Q: The target is a Burkholderiaceae transcriptional regulator with an XRE-family HTH domain: MELAEVFGAVLREHRIRAELTQEQFAFEADIRRNYVSMLELGQHQPTLTMLFSLAAALKCSPSDLIAEVEQKLKNSRRSLRKAPKPAKKRVKASPRKSGREATDSSPRRARG

The starting binder is a nanobody, numbered sequentially: QVQLQESGGGLVQAGGSLRLSCAASGRDLSDYIMAWFRQTPGKEREFVAAIRWRSGGTLYADSVKGRLTISRGNAKNTVSLQMNVLKPDDTAVYYCAAGLSLLRLKYSYWGQGTQVTVSS

The predicted pose of the binder on its target:
């Protein structure tokens, strides 16, 4: 999970725990509602100034939000270190496995 | 201390309009939220609308969107609530409130209220 997505998830969880709609939260933070939506979806990252405004609107410190982000990143890294690689989704070998030469690092194509 | 004075209440027929005002005194309100609440007997006070003084950002209860408009008034340190297409359900005492955060309005300054009565 990318940092922006983790931050967005943390933000949304705090907003819901505070029983705020996106519109109410945006009002409290003095920003547009669609900007709250973009942040929660991980489509944008806040500036430091915005982070402080968001934390104030949630009645927490920026440190609380960042600590939760760090914790989710740690949990995600544990899962990723153990995550099964997709079973290779089988970059399906085209039915004809030509091959090893398909990715030549040297220009010795078959005819060439 | 901030003191708040509502005005503009009264009796109006359904479908009519009223404009409420709230005058604030006692300090600079640049960092404040100004809000309107309403209450009918036997019910809890209900949020109606809020405006941030500095930015002009607004918030409305779903029940009043499109009919009620909060704005900063023409006179210094006033806010207005324009109430259009009034319904009997809008009958209530309307209170002006001021605070630094919507979540902290319980500790905010409150006016004495002004009665709005909408007859059928």
């Amino acid at each position: 999970m990318e940092l922006a997505e983790v931050f967005g998830a943390v933000l949304r969880e705090h907003r819901i725990r505070a029983e705020l709609t996106q519109e109410q939260f945006a009002f409290e933070a003095d920003i547009r509602r669609n900007y709250v939506s973009m942040l929660e979806l991980g489509q944008h990252q806040p500036t430091l100034t915005m982070l402080f405004s968001l934390a104030a609107a949630l009645k927490c410190s920026p440190s609380d939000l960042i600590a939760e982000v760090e914790q989710k990143l740690k949990n995600s890294r544990r899962s990723l270190r153990k995550a099964p690689k997709p079973a290779k989704k089988r970059v399906k070998a085209s039915p004809r496995k030509s091959g090893r030469e398909a990715t030549d690092s040297s220009p010795r194509r078959a005819r060439g | 201390q901030v003191q708040l004075q509502e005005s503009g209440g009264g009796l109006v027929q359904a479908g009519g309009s009223l404009r409420l005002s709230c005058a604030a005194s006692g300090r600079d309100l640049s960092d404040y939220i100004m809000a309107w609440f309403r209450q009918t007997p036997g019910k809890e006070r209900e949020f109606v609308a809020a405006i941030r003084w500095r930015s002009g950002g607004t918030l409305y209860a779903d029940s009043v969107k499109g009919r009620l408009t909060i704005s900063r008034g023409n006179a210094k340190n006033t806010v207005s609530l324009q109430m259009n297409v009034l319904k009997p359900d809008d009958t209530a005492v309307y209170y002006c409130a001021a605070g630094l955060s919507l979540l902290r309005l319980k500790y905010s300054y409150w006016g004495q209220g002004t009665q709005v009565t909408v007859s059928s």

A: All structures and binding outcomes here are predictions, with no experimental affinity data behind them.

Q: In the binder's CDR2, R52 hydrogen-bonds to the backbone of target F27 and E28 and lies against F27 and D30, while L59 rests on target E23, Q24 and F27. In CDR3, L103 meets target L20 and K59. Would R52G, L59S and L103V make the complex more or less stable?

A: Much less stable, the prediction says, with no reliable pose. Shrinking three contact residues probably removes too much interface.

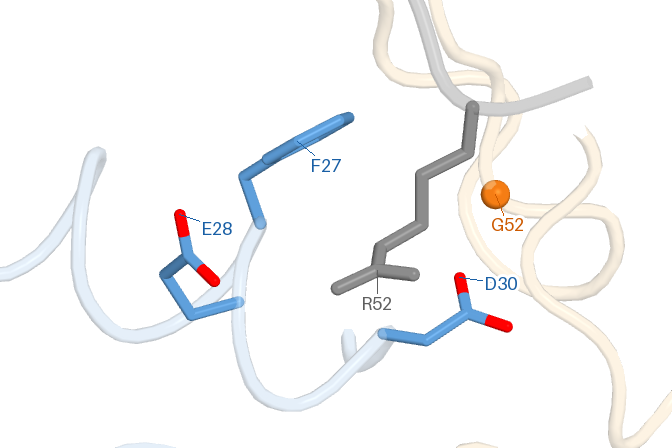
R52G beside target F27, E28 and D30, with old side chains gray, new ones orange and target residues blue. The close-ups each come from a single predicted structure, whose polar contacts are dashed; the text counts only contacts that most of the models share.

Q: Binder S101 hydrogen-bonds to target E28, and T58 grazes target F27. Is a variant with R52Y, T58R, S101D and L103K worth pursuing?

A: No, predicted binding is far worse, and no dependable pose emerges. Charge repulsion may contribute, from aspartate near target E28 and lysine near target K59.

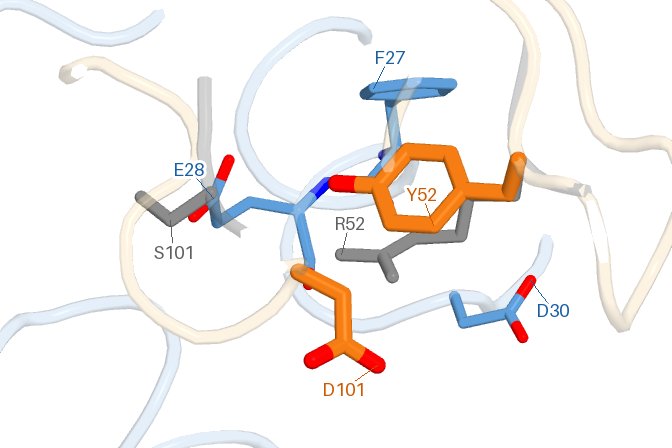
R52Y and S101D overlaid on the earlier pose, with target F27, E28 and D30.

Q: Binder G57, in CDR2, only brushes target F27. Does G57L strengthen binding?

A: Yes, in the model, and it becomes the running best. The pose shifts, leucine packs against target F27 and D30, and binder L103 gains contact with target E28. A hydrophobic side chain likely covers surface that glycine leaves bare.

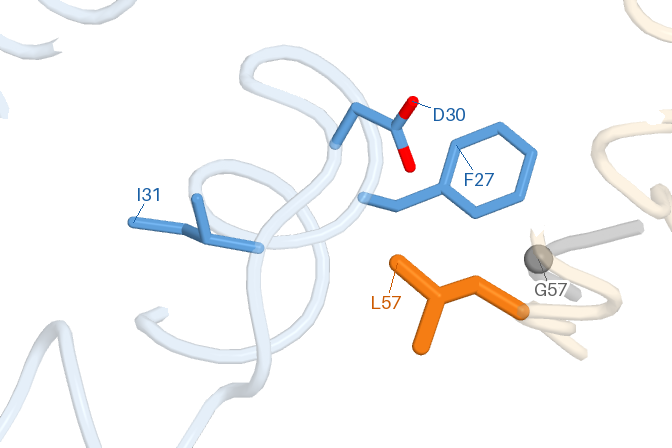
G57L with target F27, D30 and I31.

Q: Binder S55 hydrogen-bonds to target D30. What does S55G, with R52K, L59R and S101N, do to binding?

A: It sharply weakens predicted binding, leaving the pose uncertain. Glycine has no hydroxyl for that bond, and lysine may not reproduce arginine's backbone bonds.

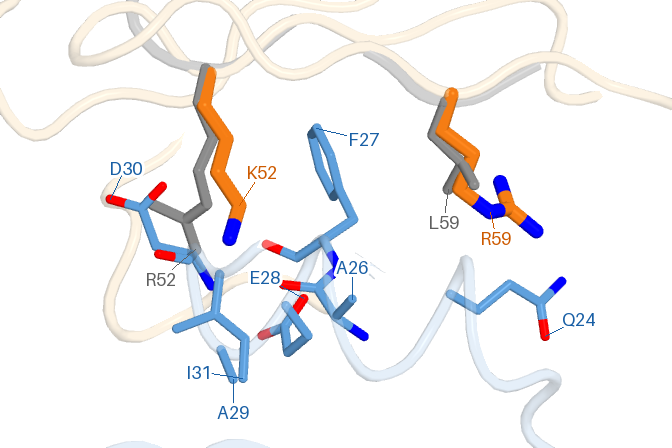
L59R and R52K overlaid on the earlier pose, with target residues including Q24, F27 and D30.

Q: Binder I51 skims target F27, and R54 has no lasting contact. I51Y, R54K, S55G and L59V: keep or toss?

A: Toss; computed binding is far worse, without a credible pose. Losing the serine hydroxyl and shortening the binder's leucine are both plausible causes.

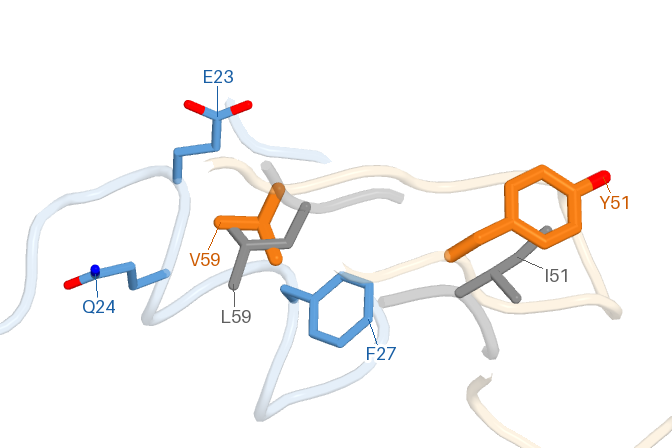
L59V and I51Y with target E23, Q24 and F27.

Q: Binder L102 lies against target F27 and bonds to E28 through its backbone. Suppose I51W, R52A, L59F and L102F were present. Would this be a poorer binder?

A: Yes, it is predicted to be poorer. In a shifted pose, both phenylalanines keep the leucines' contacts, binder L57 reaches target R32, and L103 gains a backbone bond to target E28. But binder A52 merely packs on target F27, so the lost arginine bonds may outweigh those gains.

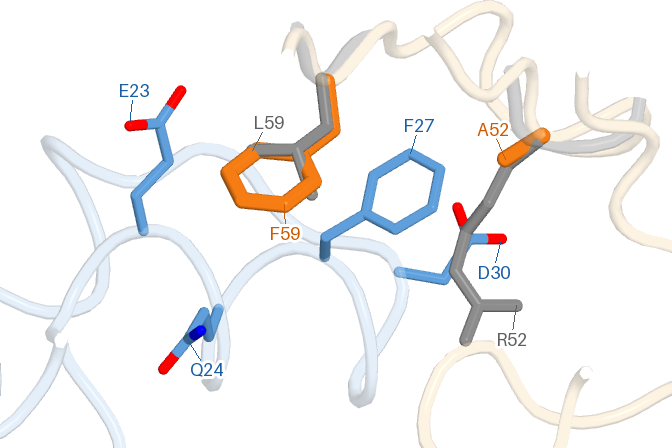
L59F and R52A with target E23, Q24, F27 and D30, the old binder overlaid on the new pose.

Q: Binder L57 covers target F27 and D30. In CDR3, R104 touches target K59, while K106 and Y107 make no steady contact. Would L57I, R104D, K106S and Y107G make the complex more or less stable?

A: More stable, as modelled, and all four enter the running best. Isoleucine additionally reaches target I31, while binder D104 hardly touches target K59. Wider packing and removal of a positive charge near that lysine could both help, but neither is isolated.

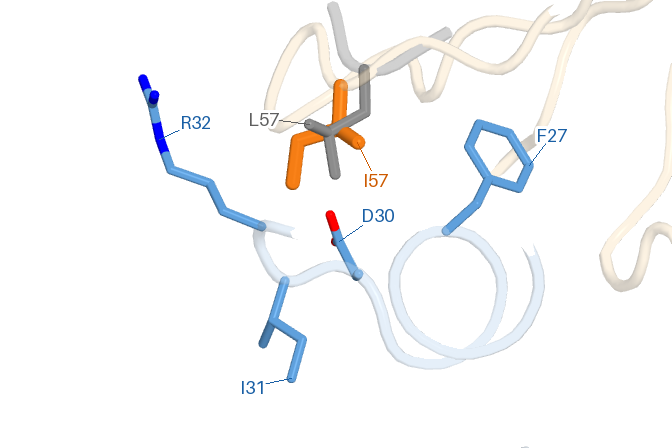
L57I with target F27, D30, I31 and R32.

Q: Binder R54 still has no regular partner on the target. Is R54L worth pursuing?

A: Not for binding, which is predicted to stay about the same. Leucine finds no partner either, and the running best stands.

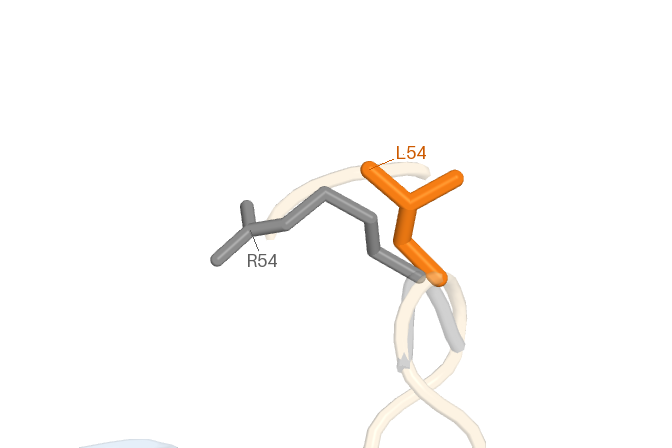
R54L, the old binder overlaid on the new pose, with no target residue close enough to draw.

Q: Binder S101 has its hydrogen bond to target E28. Does S101R strengthen binding?

A: No, modelled binding gets weaker. Arginine packs against target E28, forms a salt bridge with it and bonds to the backbone of target A56, so the contacts don't explain the loss. Perhaps a small side chain fits here more easily.

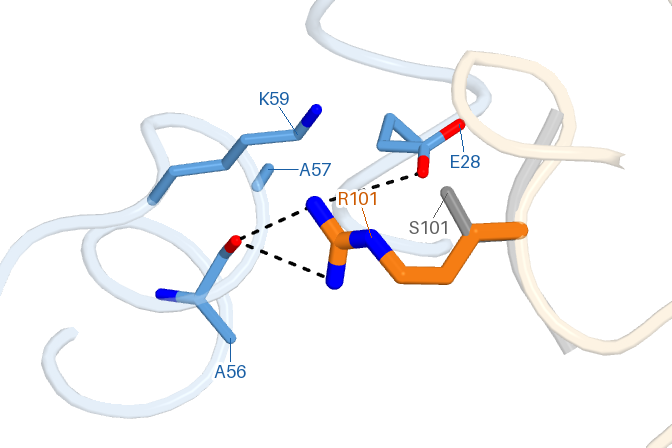
S101R with target E28, A56, A57 and K59.

Q: Binder I57 spans target F27, D30 and I31, while R54 and S106 lack steady contacts. What do R54A, I57S and S106D do to binding?

A: They weaken it in the prediction. Binder S57 hydrogen-bonds to target D30, and S101 gains a bond to target K59, but the isoleucine's packing disappears. That is the likeliest cause, since the other two positions still make no steady contact.

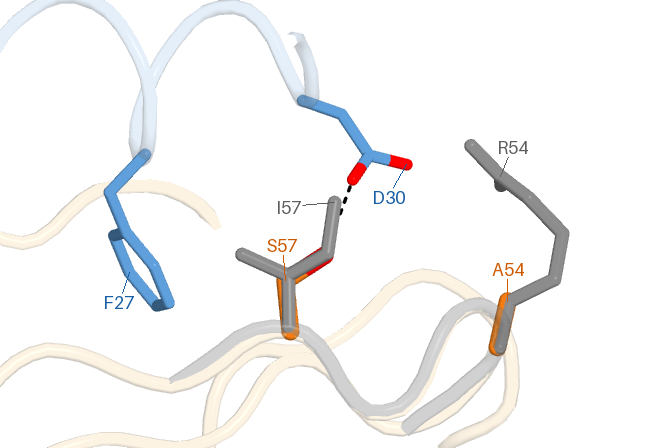
I57S and R54A with target F27 and D30, the old binder overlaid on the new pose.

Q: I51P, S55R, L59M and S101Q change binder residues that meet target E23, Q24, F27, E28 and D30. Keep or toss?

A: Toss; predicted binding falls steeply, and no pose is trustworthy. Larger replacements for both serines may crowd the interface, and proline may distort the start of CDR2.

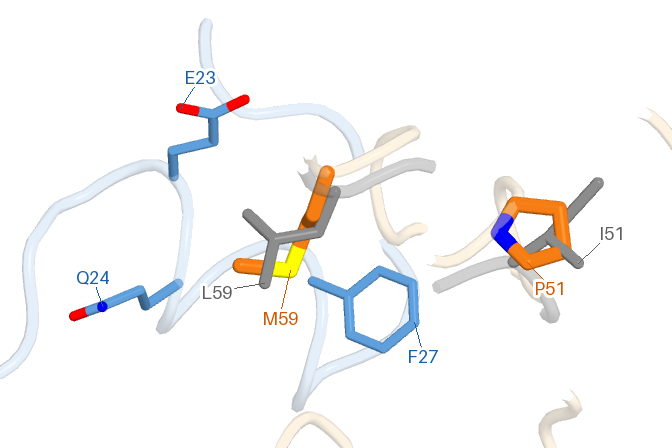
L59M and I51P overlaid on the earlier pose, with target E23, Q24 and F27.

Q: Binder L103 now lies against target L20 and E28, with a backbone bond to target K59. Suppose R52L, L102E and L103Y were present. Would this be a poorer binder?

A: Yes, far poorer by prediction, with no settled pose. Leucine cannot make the arginine's side-chain bonds, and glutamate probably sits badly beside target F27 and E28.

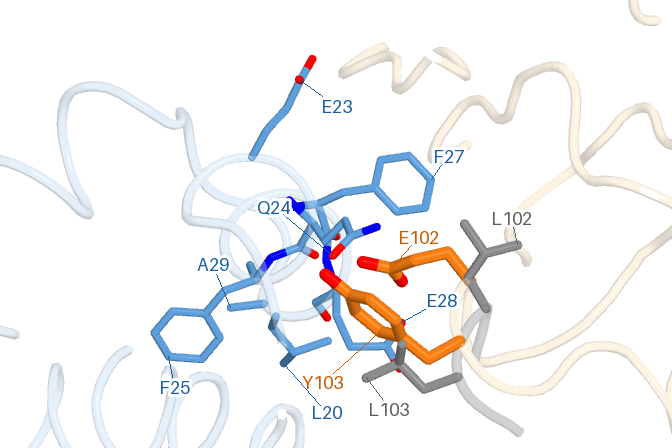
L103Y and L102E overlaid on the earlier pose, with target residues including L20, F27 and E28.

Q: R52G, I57D, L59F and L103I replace three binder residues around target F27 and one against target L20. Would the complex be more or less stable?

A: Much less stable, as computed, and the pose is unresolved. Besides the missing arginine, an aspartate near target D30 may be repelled.

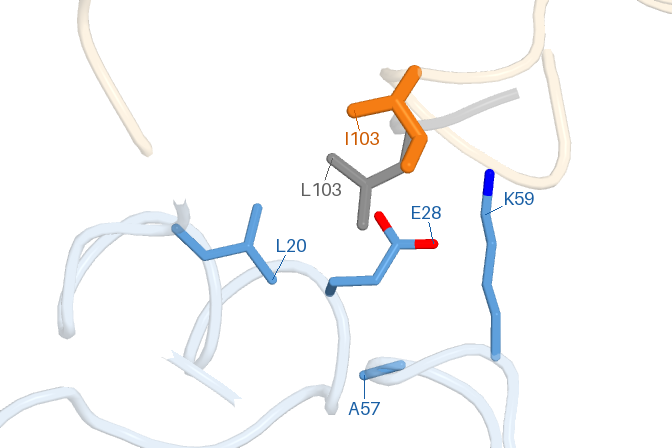
L103I overlaid on the earlier pose, with target L20, E28, A57 and K59.

Q: Binder S101, L102 and L103 all contact target E28. Is a variant with S101K, L102A and L103G worth pursuing?

A: No, it is expected to bind far worse and has no convincing pose. Trimming both leucines likely costs CDR3 its packing against target F27 and L20.

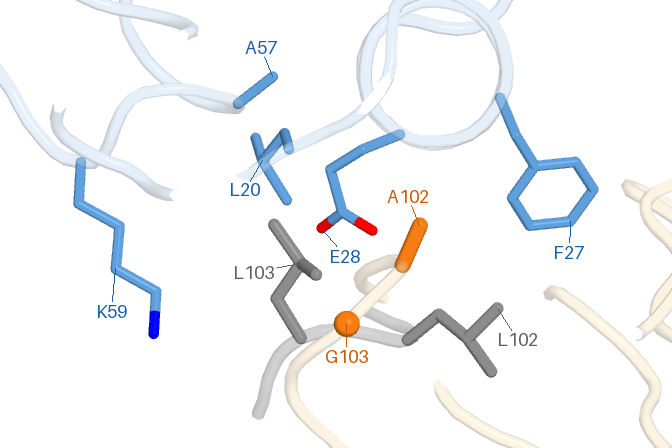
L103G and L102A overlaid on the earlier pose, with target residues including L20, F27 and E28.

Q: Binder I51 and T58 graze target F27, while R52 and L59 press against it. Do I51V, R52G, T58V and L59M strengthen binding?

A: No, predicted binding gets much weaker. The pose shifts, with methionine keeping the leucine's contacts and both valines still marginal. Glycine scarcely meets target F27, again suggesting that the arginine matters.

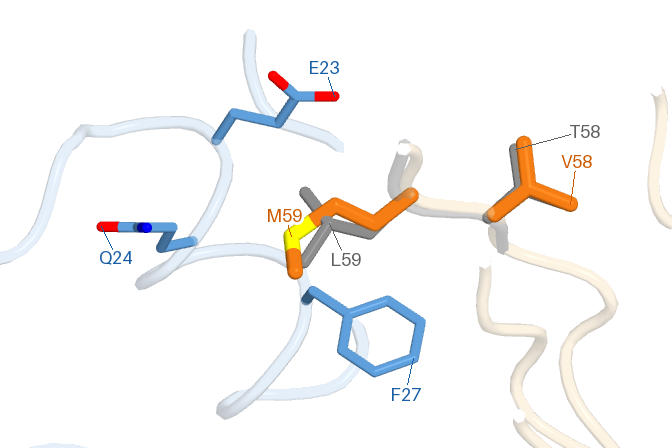
L59M and T58V with target E23, Q24 and F27.

Q: Binder W53 and R54 in CDR2, and S108 in CDR3, have no steady target contacts. What do W53L, R54L and S108W do to binding?

A: They strengthen predicted binding and join the running best. None gains a steady contact, but the pose shifts and binder L103 packs against target K59. The effect may be indirect, through loop shape. R54L alone makes little difference, which points to the other substitutions or the combination.

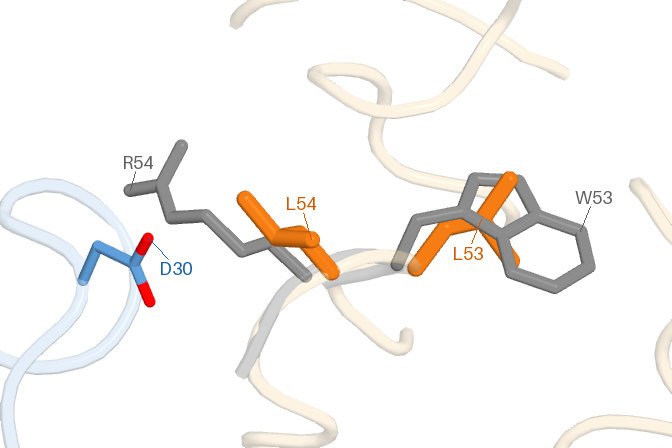
R54L and W53L with target D30.

Q: Binder L103 now rests on target L20, E28 and K59, and R52, I57 and L59 surround target F27. R52K, I57L, L59W and L103W: keep or toss?

A: Toss; modelled binding is far worse, with no reliable pose. Two tryptophans may be too bulky, and lysine may again be a poor stand-in for arginine.

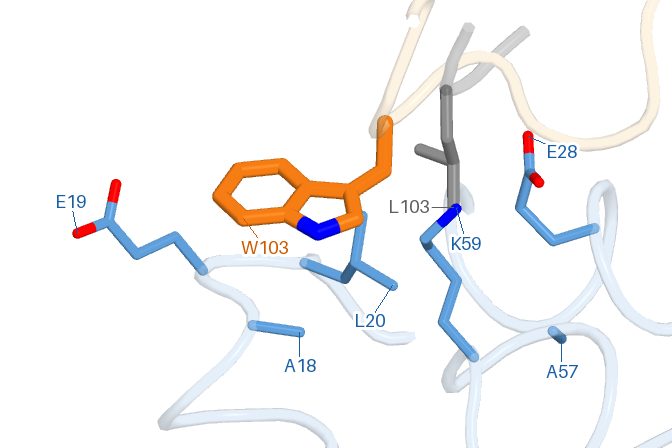
L103W with target residues including L20, E28 and K59.

Q: Which design is best overall?

A: The one from step 16, predicted to bind far better than the start, with a confidently modelled interface. It carries W53L, R54L, G57I, R104D, K106S, Y107G and S108W: QVQLQESGGGLVQAGGSLRLSCAASGRDLSDYIMAWFRQTPGKEREFVAAIRLLSGITLYADSVKGRLTISRGNAKNTVSLQMNVLKPDDTAVYYCAAGLSLLDLSGWYWGQGTQVTVSS

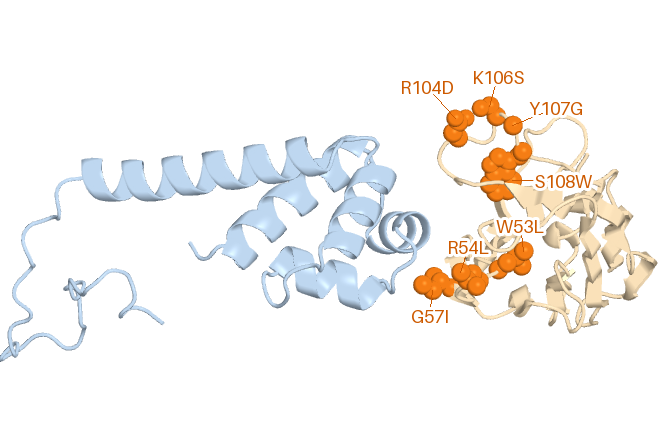
The final complex, with the target pale blue, the binder pale orange and changed side chains as orange spheres.

Q: What does this target want from a binder?

A: The predictions favor hydrophobic packing around target F27, supplied by binder I33, A50, I57, L59 and L102, with L103 against target L20, E28 and K59. Position 57 gives the clearest evidence, since leucine alone improves on glycine, and isoleucine is in the best design.

They also favor keeping the polar contacts: binder R52 to the backbone of target F27 and E28, S55 to target D30, and S101 and the L102 backbone to target E28. Framework K65 forms a salt bridge with target E23, though no step tests it.

The predictions argue against arginine at binder position 101 and, less directly, polar residues at 57. Every variant replacing binder R52, S55, L59, L102 or L103 fares worse, but always with other substitutions, so the case for keeping each remains an inference.